# Reading an Interface: A Minibinder for a Bacteriocin Immunity Protein

The starting design is an 82-residue helical minibinder, modelled against a bacteriocin immunity protein from Cellulosilyticum.

Target sequence: MKLSENPAFQGVDQDFVSRLETILSSANYKSNVEILGLLMAISNEANQKNIPFTPEMQLAILQYFKSQLPKNQRGQFDALVKMLSSKKGF

Starting design: MNLFRFLNEGYPIFAKMFDRFKDKDPDEITVDDLDEDIDDEFLKEFDEEEKKIVRFLKRQLKEYLKEHGSLKSFIDLFRKFA

A model of the two together, with the target as the first chain:
């Protein structure tokens, strides 16, 4: 499923969404810190463009990114997301 | 949401951490440099939740450096969106 088709991005600048999809689908991600740095940079760009980075968008981005990972890396990604979503984990 | 707060607040923290290394070649940054430059004095600038973010990011950078031998690829990726 394309990111642009996700309801979380309704009303969002389509140039931003298209660029985001390209970045998430084309990058070679091997480590947790590379994933985090990319997501933080996307969040920063959204802030600079006054695009709200809502929880719905965050979830959609994470699920899309997971779908682009090899199957053997998806469990590690899920653990990272759970750790970042926990109040006590941070 | 902790993830939302982490992503929105983490970028300026991460940028501040890398600003400590702005005079160093990314290929030459070591685990010891991370420990020396991101230390208890640096952490004093942050509240308790932000300190958790700094400690987490420092740990992730150390793991990256041990795995890849250099921070250059990561720093280049991060700066692409700055």
């Amino acid at each position: 499923m394309k990111l642009s088709e996700n309801p979380a991005f309704q009303g969002v600048d389509q140039d931003f969404v298209s660029r985001l999809e390209t970045i998430l689908s084309s990058a070679n991600y091997k480590s947790n810190v590379e994933i985090l740095g990319l997501l933080m940079a996307i969040s920063n760009e959204a802030n600079q463009k006054n695009i709200p980075f809502t929880p719905e968008m965050q979830l959609a981005i994470l699920q899309y990114f997971k779908s682009q990972l090899p199957k053997n890396q998806r469990g590690q990604f899920d653990a990272l997301v759970k750790m970042l979503s926990s109040k006590k984990g941070f | 949401m902790n993830l939302f707060r982490f992503l929105n607040e983490g970028y300026p923290i991460f940028a501040k951490m890398f600003d400590r290394f702005k005079d160093k070649d990314p290929d030459e940054i070591t685990v010891d440099d991370l420990d020396e430059d991101i230390d208890d004095e640096f952490l004093k600038e942050f509240d308790e939740e932000e300190k958790k973010i700094v400690r987490f990011l420092k740990r992730q950078l150390k793991e990256y450096l041990k795995e890849h031998g250099s921070l250059k690829s990561f720093i280049d990726l991060f700066r692409k969106f700055a």

The binder's first helix lays Leu3, Phe6, Leu7 and Phe14 across a hydrophobic target surface that includes Met40, Leu62 and Leu84. Its fourth helix stretches from target Phe90 to Val33, and its fifth covers target Glu34, Gly37 and Leu38.

All structures and effects on binding here come from a structure prediction model's assessment, not from measurement. Each variant is built on the running best and compared with it, and its substitutions carry forward only if it ranks higher.

## 1. Y64I+E67L+F74L

What happens when these positions all become aliphatic? The variant ranks lower, and the model cannot place it reliably. Binder Tyr64 and Phe74 originally cover target Val33 and Glu34, while Glu67 has no steady partner. Losing the rings may matter, but no substitution is isolated.

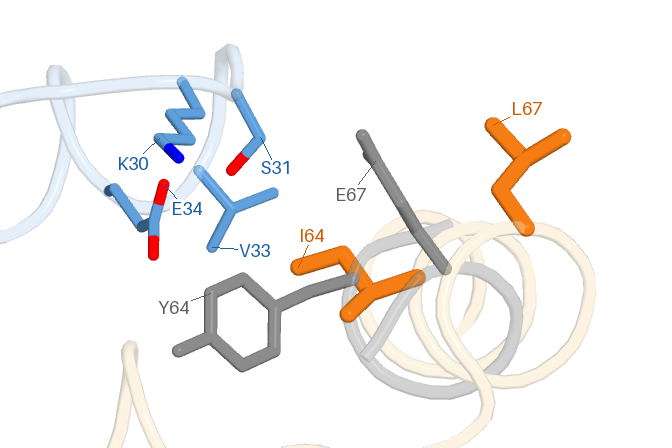
Y64I and E67L beside target Ser31, Val33 and Glu34, with old side chains gray, new ones orange and target residues blue. Each close-up shows one of several predicted models, with close polar atoms joined by dashes; the text goes by what most predictions agree on, which may be fewer bonds.

## 2. F78W

How does a larger ring fare in the fifth helix? It ranks higher and becomes the running best. Binder Phe78 only grazes target Gly37, whereas tryptophan rests against it. Glycine has no side chain, so it probably leaves room that the indole fills.

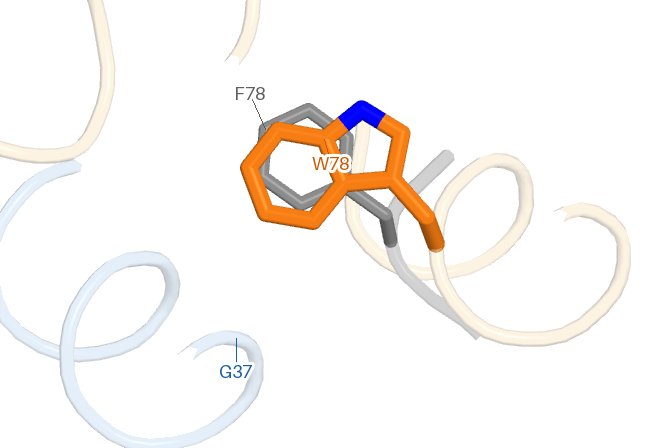
F78W opposite target Gly37.

## 3. M1S

Does the very first residue matter? Serine is predicted to strengthen binding greatly, and is kept. Binder Met1's backbone hydrogen bond to target Ser86 disappears, and Ser1 merely brushes target Gln58. Meanwhile, binder Asn2 gains a hydrogen bond to target Ser85's backbone. The helix may settle differently, though the contacts hardly explain so large a gain.

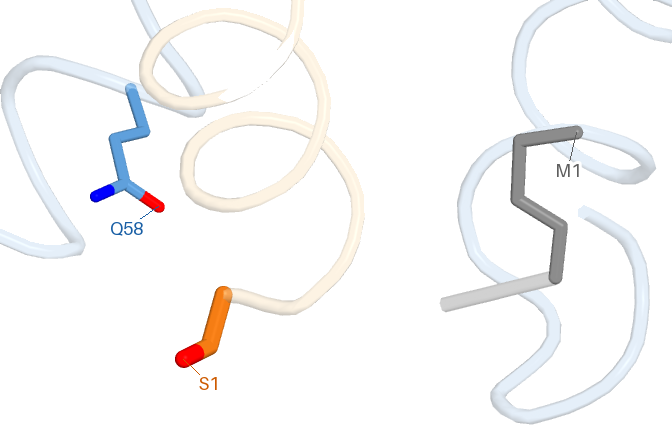
M1S near target Gln58, with the old binder laid onto the new pose.

## 4. N2Y+F4W+K52R

What do bulkier residues do at these sites? Together they rank higher and carry forward. Binder Tyr2 lies along target Ser86, Lys87 and Phe90, and Trp4 adds target Ser43 and Ile61 to phenylalanine's contacts. Where binder Lys52 had no steady partner, arginine hydrogen-bonds to the backbone of target Lys87 and Phe90. Binder Glu49 also gains a salt bridge to target Lys87. Any of these could contribute.

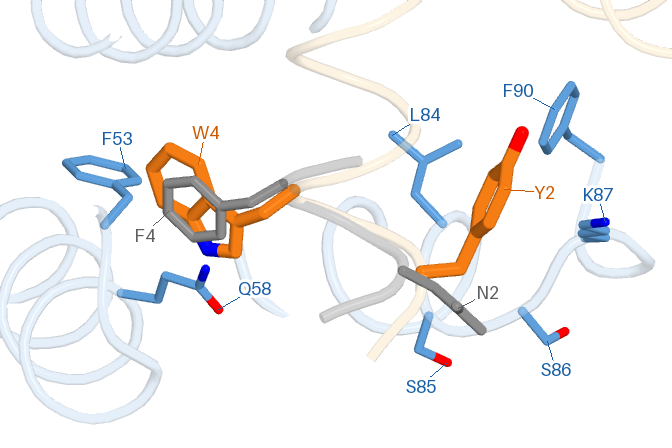
F4W and N2Y with target Phe53, Gln58, Ser86, Lys87 and Phe90.

## 5. Y64F

Does binder Tyr64 need its hydroxyl? The variant ranks about the same, so tyrosine stays. Phenylalanine loses the hydrogen bond to target Glu34 but still covers target Ser31, Val33 and Glu34, suggesting that the bond adds little.

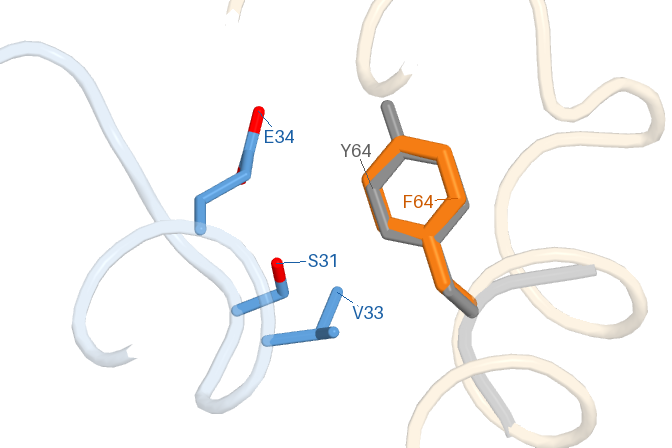
Y64F against target Ser31, Val33 and Glu34.

## 6. A15N+M17I+F81Y

What comes of changing two residues off the interface and one on it? The combination is predicted to strengthen binding and becomes the running best. Binder positions 15 and 17 still lack steady contacts, and Tyr81 meets target Ile23 and Leu38 as phenylalanine did. Elsewhere, binder Phe6 gains target Leu36 and binder Trp78 gains target Met40, but the cause remains unclear.

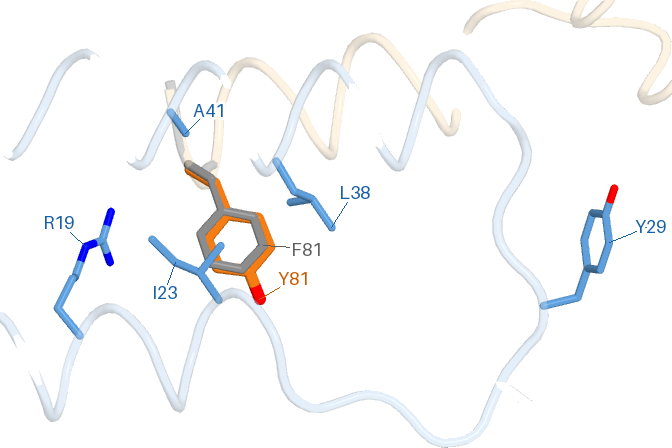
F81Y among target Arg19, Ile23, Tyr29, Leu38 and Ala41.

## 7. Y2D+L7M+G10F

Suppose aromatic bulk moves along the first helix: what follows? This variant ranks lower. Binder Met7 and Phe10 broaden hydrophobic contact, both reaching target Leu36 and Leu84, but Asp2 gives up tyrosine's hold on target Ser86, Lys87 and Phe90. That loss may outweigh the gains, though the effects cannot be separated.

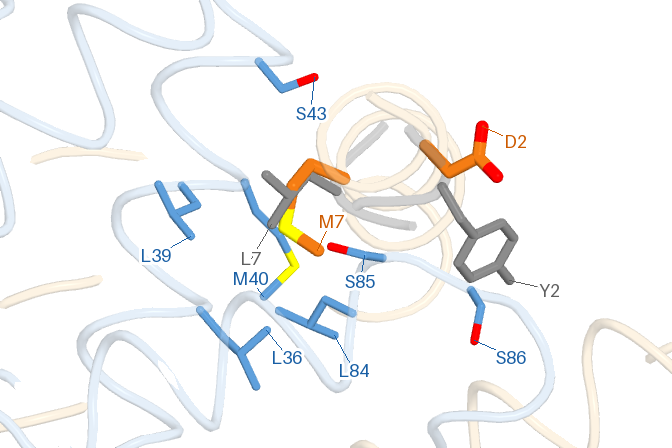
L7M and Y2D with target Leu36, Leu39, Met40, Leu84 and Ser85.

## 8. L3S+N8Y+L77F

What if one side chain shrinks while two grow? Predicted binding weakens sharply. Binder Ser3 loses leucine's contact with target Leu62 and its backbone hydrogen bond to target Leu84. Binder Tyr8 keeps a hydrogen bond to target Asn47 but not Ser43. Since binder Phe77 retains leucine's partners, the first-helix substitutions are the likelier causes.

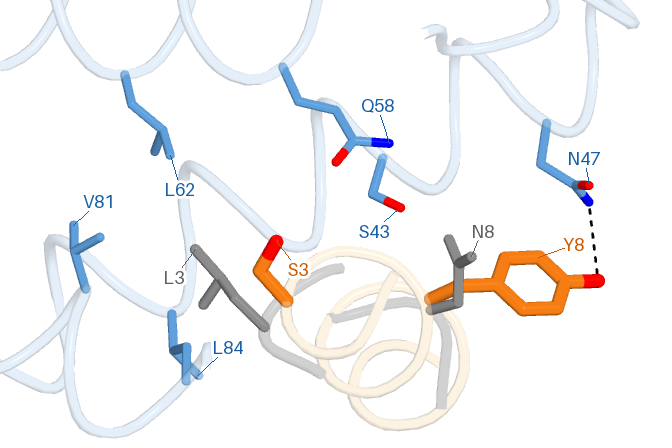
L3S and N8Y near target Ser43, Asn47, Leu62 and Leu84.

## 9. Y64F

Does this substitution behave differently on the present running best? Its rank is again essentially unchanged, and it is not adopted. The ring keeps its neighbours without the hydrogen bond to target Glu34, perhaps because water serves that carboxylate equally well.

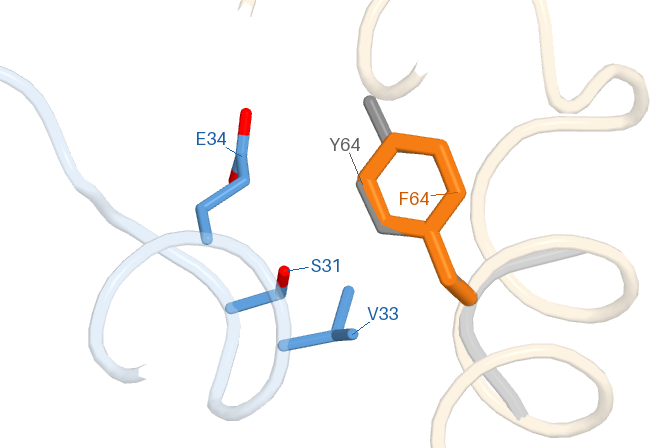
Y64F beside target Ser31, Val33 and Glu34.

## 10. Y11H

How does histidine compare with binder Tyr11? The two rank about level, so tyrosine remains. Histidine still touches target Met40 and Asn44 but drops the hydrogen bond to Asn44. A smaller ring appears sufficient.

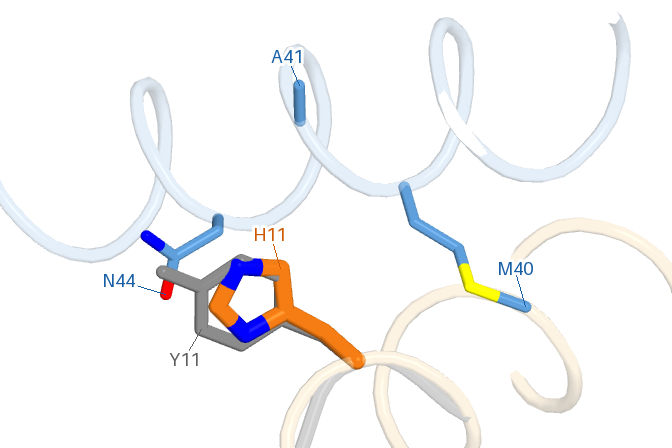
Y11H with target Met40, Ala41 and Asn44.

## 11. I53A

What does trimming binder Ile53 do? It is predicted to weaken binding. Isoleucine sits against target Phe90, which alanine scarcely reaches. Binder Tyr2 also loses that ring, and binder Glu49 loses its salt bridge, so isoleucine may help position the target's tail.

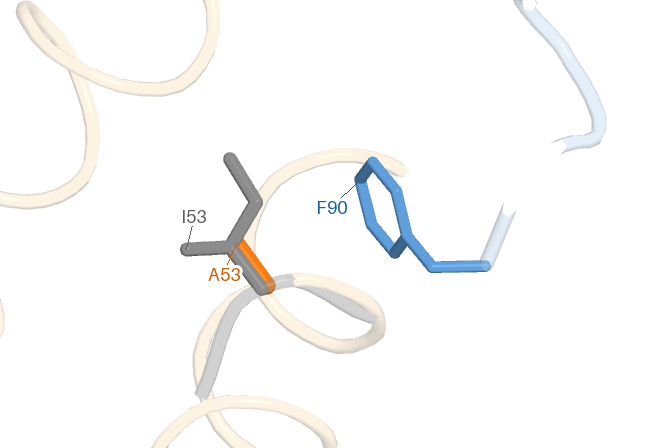
I53A next to target Phe90.

## 12. E49V

What if binder Glu49 trades its charge for a hydrophobic branch? The variant ranks lower. Glutamate pairs with target Lys87, while valine cannot and only skims target Phe90. Binder Arg52's hydrogen bonds to the tail vanish too, suggesting that these interactions support one another.

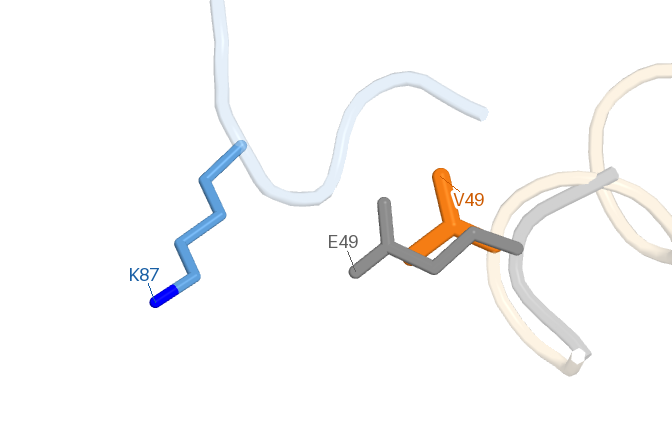
E49V next to target Lys87.

## 13. F6Y+R52I+Y64L

How does an added hydroxyl combine with two aliphatic replacements? The result ranks far lower. Binder Tyr6 lacks phenylalanine's contact with target Leu36, and Ile52 cannot donate arginine's hydrogen bonds to the target backbone. Binder Leu64 retains only target Val33. Each loss is plausible as a cause, and none is tested alone.

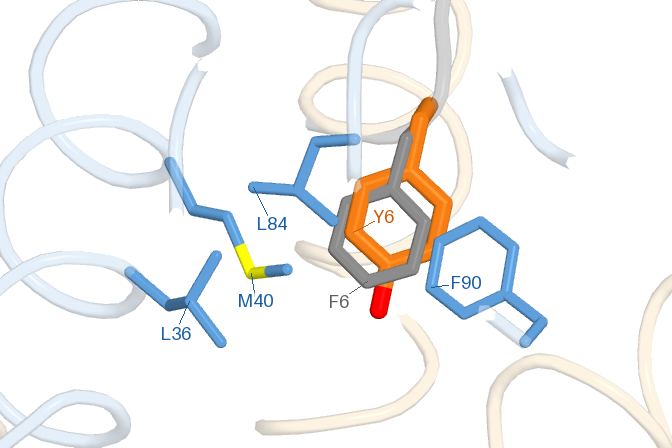
F6Y among target Leu36, Met40, Leu84 and Phe90.

## 14. E49I+R52N+F56L

What happens when the fourth helix changes opposite the target's tail? Binding is predicted to weaken greatly. Binder Ile49 loses the salt bridge, and Asn52 touches the tail without arginine's hydrogen bonds. Binder Leu56 keeps target Met83 but loses target Leu84 and Phe90. Polar and hydrophobic losses probably compound.

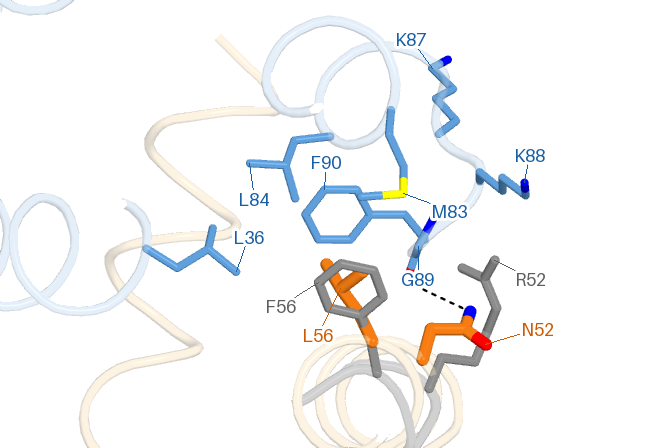
F56L and R52N with target Met83, Leu84, Lys87, Gly89 and Phe90.

## 15. L57K

How does lysine fare in place of binder Leu57? It ranks far lower, with no dependable binding arrangement. Leucine lies against target Met40, so lysine would probably bury an unpaired charge, disturbing the interface or the binder's own fold.

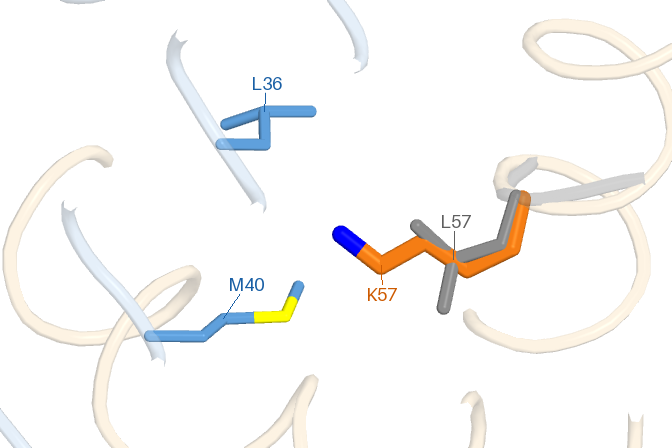
L57K near target Leu36 and Met40, with the variant laid onto the earlier design's pose.

## 16. Q60E

And a charge at binder Gln60? Predicted binding is about unchanged, and glutamine stays. Both side chains lean on target Val33. Their similar shape probably preserves that contact, perhaps leaving the charge exposed to water.

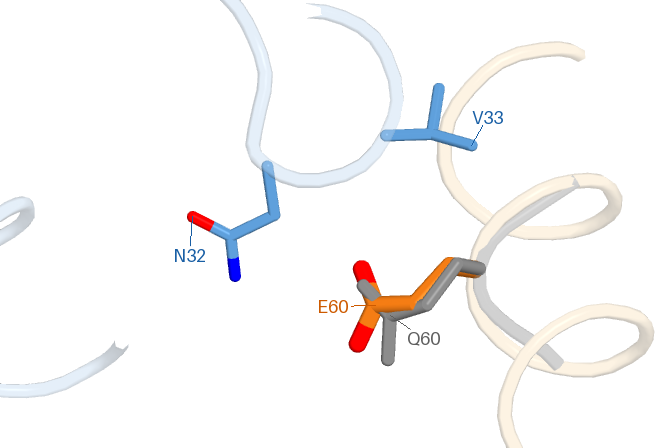
Q60E beside target Asn32 and Val33.

## 17. L7F+F14Y+F56L

What does reshaping these hydrophobic residues do? The variant ranks far lower, and its placement is uncertain. In the running best, binder Leu7 and Phe14 both meet target Met40, while Phe56 meets target Met83, Leu84 and Phe90. Crowding, a buried hydroxyl or a lost ring could each be responsible.

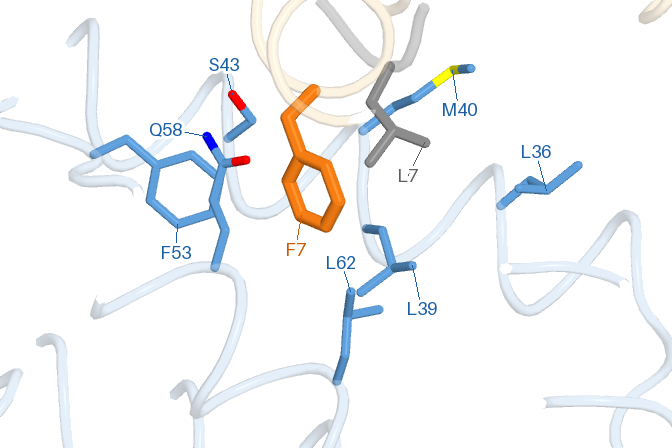
L7F among target Leu36, Leu39, Met40, Phe53 and Leu62.

## The overall best

The best design is variant 6, which carries M1S+N2Y+F4W+A15N+M17I+K52R+F78W+F81Y. It ranks far higher than the start, with a confidently predicted interface.

Final design: SYLWRFLNEGYPIFNKIFDRFKDKDPDEITVDDLDEDIDDEFLKEFDEEEKRIVRFLKRQLKEYLKEHGSLKSFIDLWRKYA

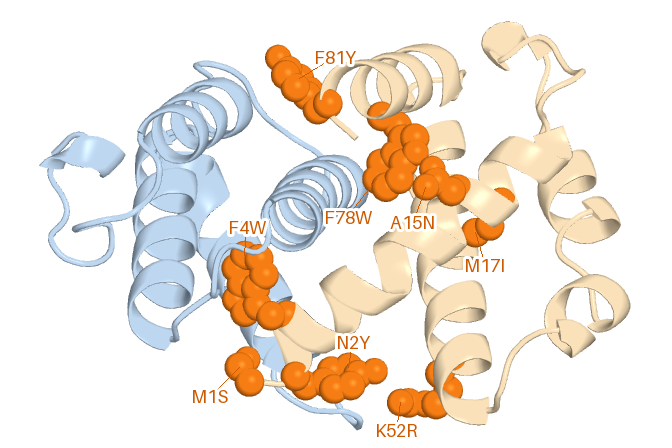
The whole final complex, with the target pale blue, the binder pale orange and side chains that differ from the start as orange spheres.

## What this target wants

The predictions favor hydrophobic cover over target Met40, Leu62 and Leu84, supplied by binder Leu3, Trp4, Phe6, Leu7, Phe14, Phe56 and Leu57. Single substitutions support tryptophan at binder position 78, opposite target Gly37, and serine over methionine at position 1.

At the target's tail, around Lys87 and Phe90, they favor an acid at binder position 49 and a substantial hydrophobic side chain at 53. An aromatic at 2 and arginine at 52 also look useful, though that evidence comes from combined substitutions.

The predictions tolerate histidine at binder position 11, glutamate at 60 and phenylalanine at 64. They disfavor lysine at 57, loosening the hold on the tail, and the tested combinations that shrink binder Leu3 or remove the rings at 56, 64 or 74.